# A nanobody against a bacterial BrnT family toxin

Target, a BrnT family toxin: MFEFDPNKSASNLEKHGIDFITAQQLWQDDYRLAVPAKTQGEERFALIAKLNQKVWTAVYTERGGNIRIISVRRAREKEEQLYEHYGI

Starting nanobody (numbered sequentially along the chain): QVQLVESGGGSAQPGGSLRLSCAVSGSISNILFAGWFRQAPGKQRELVARINADNGRTNYADSVKGRFTISRDNGWNTVYLQSNSLKPEDSAVYYCNVSRFDLELQEVYHYWGQGTQVTVSS

Here is the predicted structure of the unmutated complex.
């Protein structure tokens, strides 16, 4: 289901306070939002979702039916607003 | 250019049903959600129903829960609102809405139809 580079997961924990094992729980959020992250090269997506009272943005790609987590950071202000109060 | 055109509005008796349709034309990729809003005279526009394009999760206003159902076709060419057990309080102009989010620009884009009138007689 999920795959990732263990070294990037460890550095993500140090830099952003979350590793990619923990970040997998973001896909359990029924209110998650998925948007394109890039328009050139390998197609990437961003998941905006909540975990432990915080909104996160995870960049990922799909490979052979698996989700490959690339990076995870705290959601930016607009991304959090979209998650909390999207679309009227 | 994306255009949304509502149809299926009209008059109904209390307890009746109407099926609203929203034809989505133009190239639209990366739909975040689609929804229906309504506005009665002198009132603010309110959310009626919304569907998340990624996981199909739906949200409904409390006033329509159990009576209204949002759906769409496989290609998101049409978004529907099945409106059952209609009440005079449901009388309003109903607007279709589609939203996208551009991650790089940090911008939400909303597309709105021109609306379709629903009138439920007393």
């Amino acid at each position: 289901m999920f795959e990732f580079d263990p070294n990037k997961s460890a550095s993500n924990l140090e830099k952003h306070g979350i590793d990619f094992i923990t970040a997998q729980q973001l896909w359990q959020d029924d209110y998650r939002l998925a948007v394109p992250a890039k328009t050139q090269g390998e197609e990437r997506f961003a998941l905006i979702a909540k975990l432990n009272q915080k909104v996160w943005t995870a960049v990922y790609t799909e490979r052979g039916g698996n989700i490959r987590i690339i990076s995870v950071r705290r959601a930016r202000e607009k991304e959090e607003q979209l998650y909390e109060h999207y679309g009227i | 250019q994306v255009q949304l055109v509502e149809s299926g509005g009209g008059s109904a008796q209390p307890g009746g049903s109407l099926r609203l349709s929203c034809a989505v034309s133009g190239s639209i990729s990366n739909i975040l959600f689609a929804g229906w809003f309504r506005q009665a005279p002198g009132k603010q526009r309110e959310l009626v129903a919304r569907i998340n394009a990624d996981n199909g999760r739906t949200n409904y206003a409390d006033s329509v829960k159990g009576r209204f159902t949002i759906s769409r076709d496989n290609g998101w060419n049409t978004v529907y609102l099945q409106s059952n057990s209609l009440k005079p309080e449901d009388s309003a102009v109903y607007y279709c809405n589609v939203s996208r989010f551009d991650l790089e620009l940090q911008e939400v884009y909303h597309y709105w139809g021109q609306g379709t009138q629903v009138t439920v007689s007393s």

Nothing here was measured, and all structures and effects on binding are a model's predictions.

## CDR3 against the target's strands and helix

Trial 1 made the mutation L103F in CDR3, where the binder's Leu103 had rested on target Val35, Ala37 and Ala46. Predicted binding improved. Phe103 kept those partners and also reached target Thr57 and Val59, so the larger ring probably filled this mostly nonpolar patch more completely. The design became the parent sequence, meaning the best so far and the basis for the next trial.

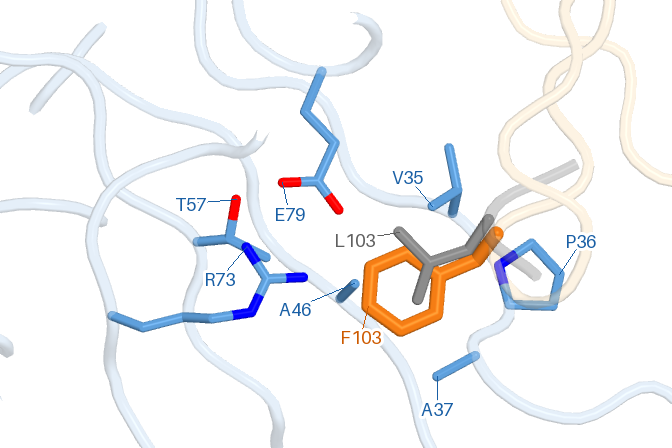
L103F near target Val35, Ala37, Ala46 and Thr57, with the old side chain in gray, the new one in orange and target residues in blue. Each close-up shows one of several predicted models, with close polar atoms joined by dashes; the text follows the consensus of the predictions, so the two can differ.

Trial 2 introduced V108E, replacing a CDR3 valine that lay against Leu82 of a target helix. This improved predicted binding, and the mutation was kept. Glu108 still touched Leu82 but extended to target Tyr86 and formed a hydrogen bond with it, as did the binder's Ser99. Glutamate likely suited the site because its methylene groups can cover a leucine while its carboxylate meets a tyrosine hydroxyl.

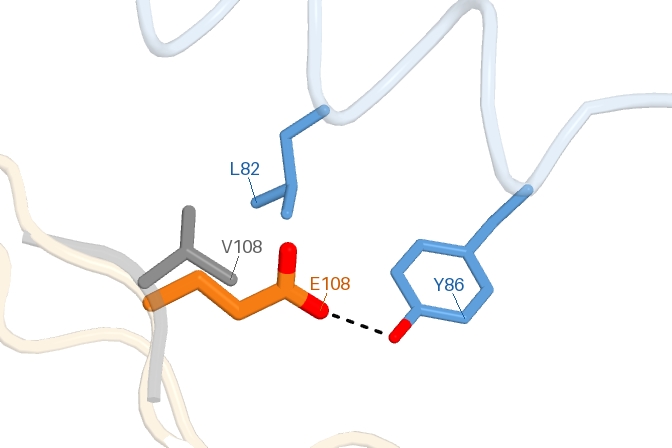
V108E beside target Leu82 and Tyr86.

## CDR1 and parts of CDR3

Trial 3 tested F33L in CDR1, where the binder's Phe33 had touched both target Leu33 and Tyr86. Predicted binding was reduced, so the parent sequence stayed as it was. The new leucine contacted only Tyr86, and the hydrogen bond from the binder's Ser99 disappeared. A smaller side chain seemed unable to span both target residues.

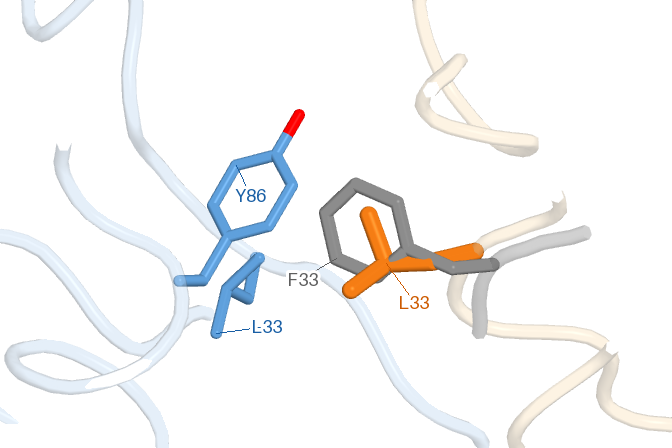
F33L with target Leu33 and Tyr86.

Trial 4 combined N30G+E104D. The binder's Asn30 had leaned on target Pro36, while its Glu104 only grazed target Lys38 and Thr39. The pair improved predicted binding and entered the parent sequence. Gly30 was left with a faint contact to Pro36, and Asp104 with a faint one to Lys38. These contacts did not explain the gain, and this trial could not assign it to either mutation.

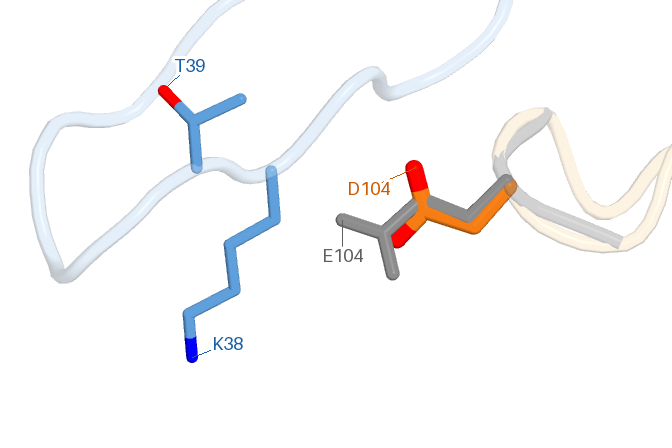
E104D near target Lys38 and Thr39.

In trial 5 the mutations were F33I+Q106Y. The binder's Phe33 had bridged target Leu33 and Tyr86, and its Gln106 had lain against target Lys78 and Glu79, with a hydrogen bond to the latter. Predicted binding was reduced, and neither was kept. Tyr106 reproduced the glutamine's contacts, but Ile33 exchanged target Leu33 for Ile88, and the binder's Arg50 also moved from Tyr86 to Ile88. Given trial 3, losing the ring at position 33 was a plausible cause, although a cost from Tyr106 could not be excluded.

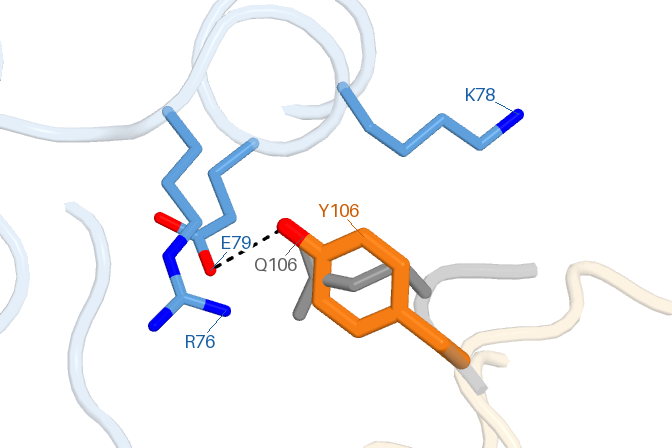
Q106Y alongside target Arg76, Lys78 and Glu79.

## CDR1, CDR2 and the target loop around Asp30

Trial 6 brought together S29R+A53K+N55T. The binder's Ser29 and Ala53 had no lasting contact with the target, and its Asn55 had a hydrogen bond to the backbone of target Asp30. The combination reduced predicted binding and was dropped.

Arg29 formed a salt bridge with target Glu43 and touched Phe45. Thr55 kept the backbone bond and settled against target Asp30 and Arg32, while Lys53 found no partner. However, the nanobody shifted on the target: its Leu32 lost target Leu82 and Tyr86, and its Phe33 lost target Leu33. The new peripheral contacts apparently did not make up for this lost packing.

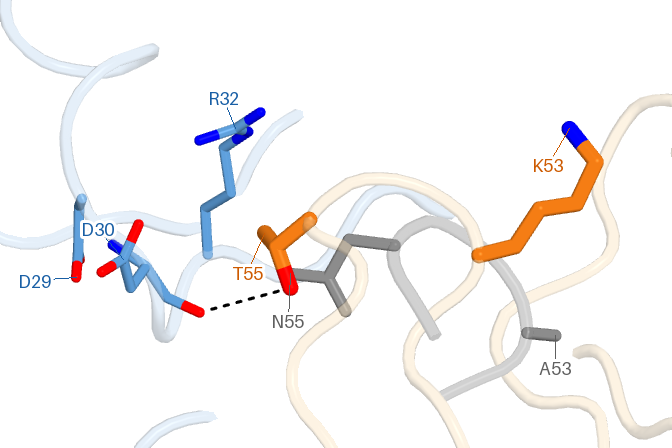
N55T and A53K near target Asp29, Asp30 and Arg32.

Trial 7 took S29R alone, again replacing the binder serine that had no regular partner. Predicted binding was essentially unchanged, and the parent sequence was retained. Arg29 only brushed target Pro36 and Glu43, as might be expected of a flexible side chain at the rim of an interface.

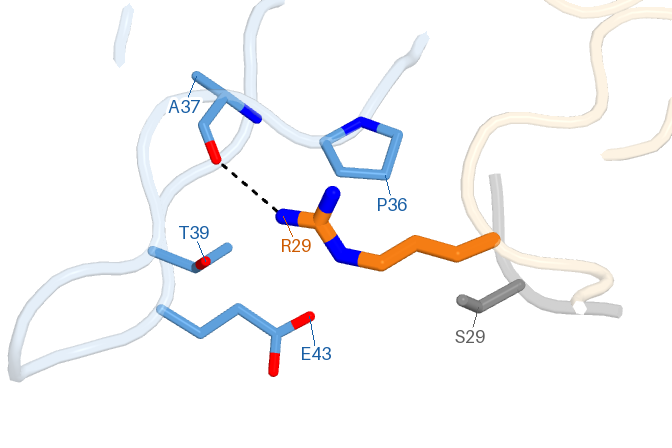
S29R near target Pro36 and Glu43.

Trial 8 paired F33L+R57I. The binder's Phe33 had covered target Leu33 and Tyr86, while Arg57 in CDR2 had rested on target Tyr31 and donated a hydrogen bond to the backbone of Tyr86. Predicted binding was greatly reduced, and the pair was discarded. Position 33 again lost target Leu33, Ile57 touched only target Asp30, and the binder's Asn55 lost its backbone bond. The drop exceeded that for F33L alone, suggesting that the arginine's reach and polar tip mattered too, though trial 3 had used an earlier parent sequence.

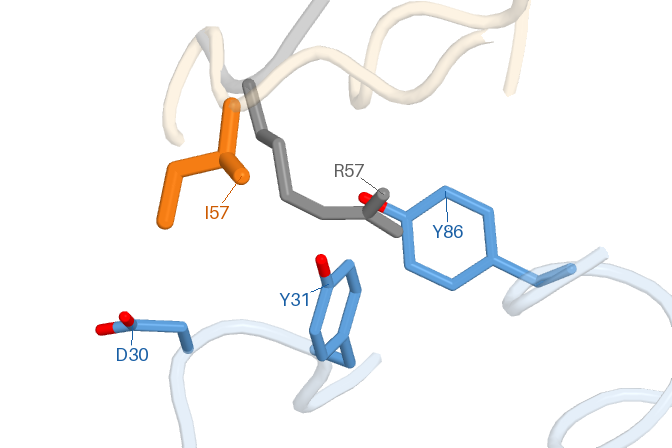
R57I with target Asp30, Tyr31 and Tyr86.

Trial 9 tested S29R+N55T, changing the binder's unpartnered Ser29 and the Asn55 that bonded to the backbone of target Asp30. This left predicted binding about unchanged, and neither mutation was adopted. Arg29 made its salt bridge with target Glu43, and Thr55 touched target Arg32 but lacked the backbone bond. An exposed salt bridge may add little because water already solvates both charges well. The only difference from trial 6 was the absence of A53K, which implicated Lys53 in that earlier loss.

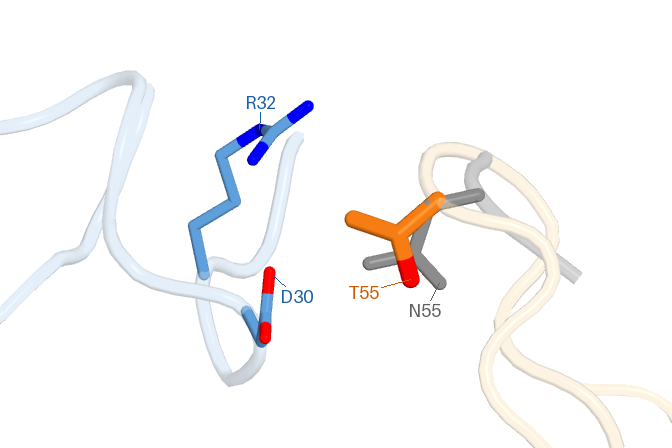
N55T beside target Asp30 and Arg32.

## Around target Tyr86 and the strand at Ala34

Trial 10 made R50W in CDR2, where the binder's Arg50 had lain against target Tyr86. The result was reduced predicted binding, and arginine stayed. Trp50 scarcely reached the tyrosine. Its rigid ring system may have been unable to follow the path of the flexible arginine, whose positive charge can also interact favorably with an aromatic ring.

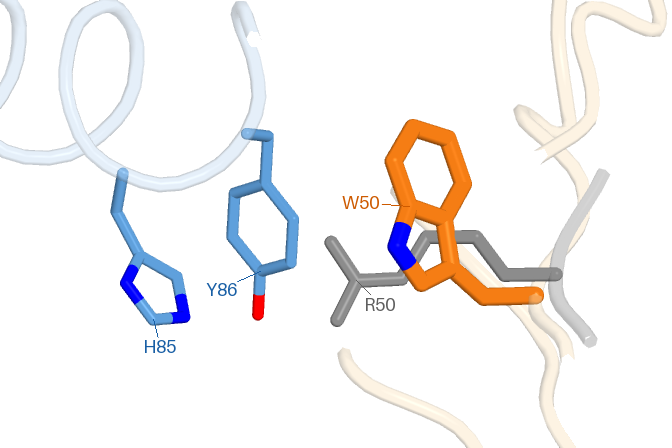
R50W near target His85 and Tyr86.

Trial 11 put F33K at the binder position whose ring had spanned target Leu33 and Tyr86. Predicted binding was sharply reduced, and the mutation was rejected. Lys33 touched Tyr86 but not target Leu33, and the binder's Glu108 lost both its packing and its hydrogen bond with Tyr86. Like leucine and isoleucine, lysine lacked the broad ring, and it probably paid an extra cost for bringing a charge into a nonpolar site.

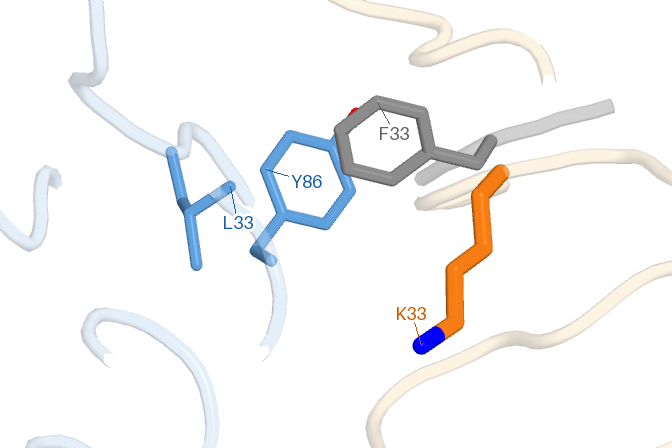
F33K with target Leu33 and Tyr86.

Trial 12 tried R50V, again replacing the binder arginine that rested on target Tyr86. Here predicted binding was greatly reduced, leaving the parent sequence in place. Val50 made no lasting contact with the target, and small gains elsewhere did not compensate. Together with trial 10, this suggested that position 50 needed to reach Tyr86 properly, which neither substitute did.

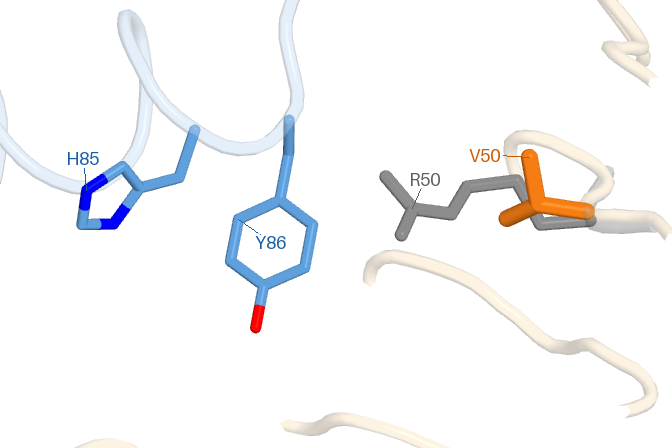
R50V near target His85 and Tyr86.

Trial 13 combined D54A+N55T+S99V. In the binder, Asp54 had touched target Ala34, Asn55 had bonded to the backbone of target Asp30, and Ser99 had a hydrogen bond with target Tyr86. Predicted binding improved, and all three were carried forward.

Ala54 contacted target Leu33 as well as Ala34, and Thr55 kept the backbone bond while adding packing against target Asp30 and Arg32. Val99 lay against Tyr86, which gained a hydrogen bond from the binder's His110. Removing a charge beside a nonpolar strand and placing valine against the tyrosine ring could both have helped, but no mutation was tested alone.

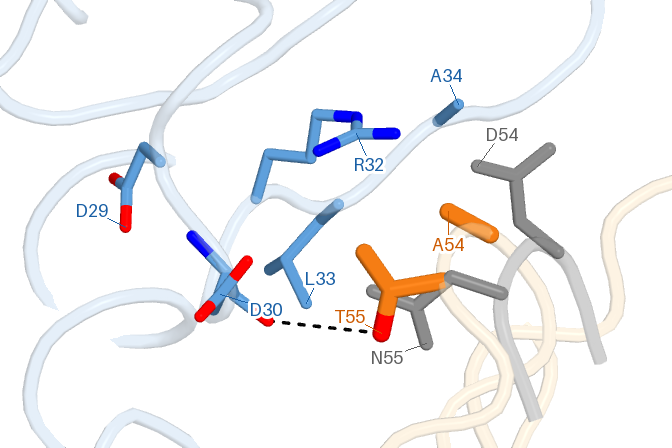
N55T and D54A along target Asp30, Arg32, Leu33 and Ala34.

## Along the CDR3 loop

Trial 14 restored the original residue at binder position 104 with D104E. By this stage, Asp104 touched target Lys38 and had a hydrogen bond to its backbone. Predicted binding was about unchanged, and aspartate was retained. Glu104 made only glancing contacts with target Ala37 and Lys38, so the lost bond seemed to matter little. This hinted that N30G had supplied the gain in trial 4, although the parent sequence had since changed.

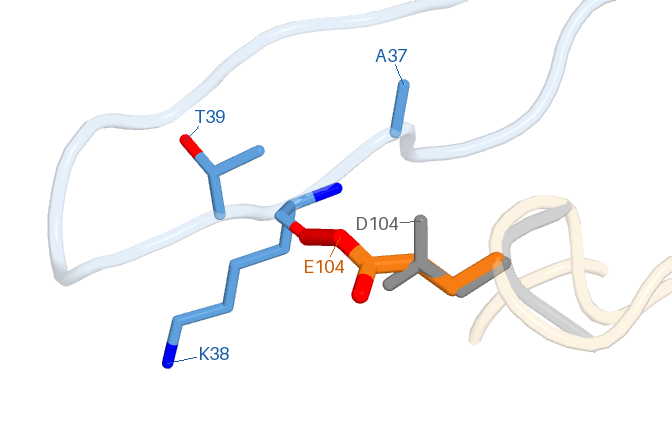
D104E near target Ala37, Lys38 and Thr39.

Trial 15 made F101I. The binder's Phe101 had sat between Val35 on a target strand and Lys78, Glu79 and Leu82 on the helix. The swap greatly reduced predicted binding and was not kept. Ile101 retained Val35 and Leu82 but lost Lys78 and Glu79. It was just as much a nonpolar residue, so the loss probably reflected the size and flat shape needed to fill this space.

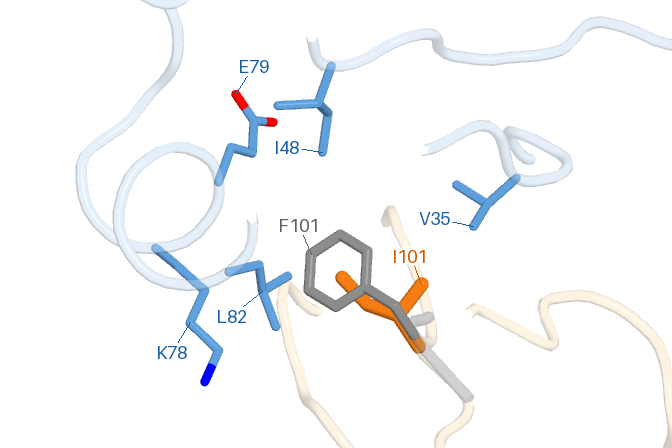
F101I among target Val35, Ile48, Lys78, Glu79 and Leu82.

Trial 16 introduced H110R, replacing the binder histidine that had a hydrogen bond with target Tyr86. Predicted binding remained essentially unchanged, so the parent sequence stood. Arg110 made only slight contact with the tyrosine. The histidine's bond probably contributed little, perhaps because the binder's Glu108 already offered Tyr86 a polar partner.

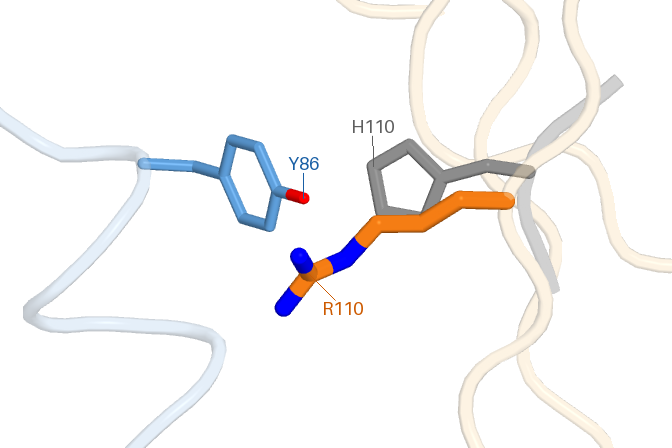
H110R beside target Tyr86.

## The complete interface

The best design overall came from trial 13 and carried N30G+D54A+N55T+S99V+L103F+E104D+V108E. Its predicted binding was greatly improved over the starting nanobody, and its interface was modelled with confidence.

Final nanobody: QVQLVESGGGSAQPGGSLRLSCAVSGSISGILFAGWFRQAPGKQRELVARINAATGRTNYADSVKGRFTISRDNGWNTVYLQSNSLKPEDSAVYYCNVVRFDFDLQEEYHYWGQGTQVTVSS

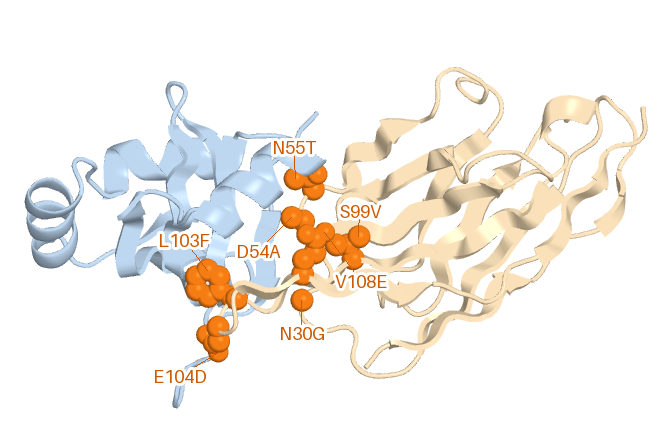
The final complex, with the target in pale blue, the binder in pale orange and side chains that differ from the start as orange spheres.

The predictions favor aromatic rings at three binder positions: Phe33 across target Leu33 and Tyr86, Phe101 between target Val35 and the helix, and Phe103 on the patch formed by target Val35, Ala37, Ala46 and Thr57. They also favor surrounding target Tyr86, with a long arginine at binder position 50 and a hydrogen-bonding glutamate at 108.

With less certainty, since these were changed only in combinations, they favor glycine at binder position 30, small or branched uncharged residues at 54, 55 and 99, and arginine at 57. Binder positions 29, 104 and 110 tolerated the alternatives tried, and their salt bridges or hydrogen bonds made little predicted difference.

The changes to avoid, on these predictions, are shrinking the rings at binder positions 33 and 101, placing a charge at 33, replacing Arg50 with a short or rigid side chain, and probably putting lysine at 53.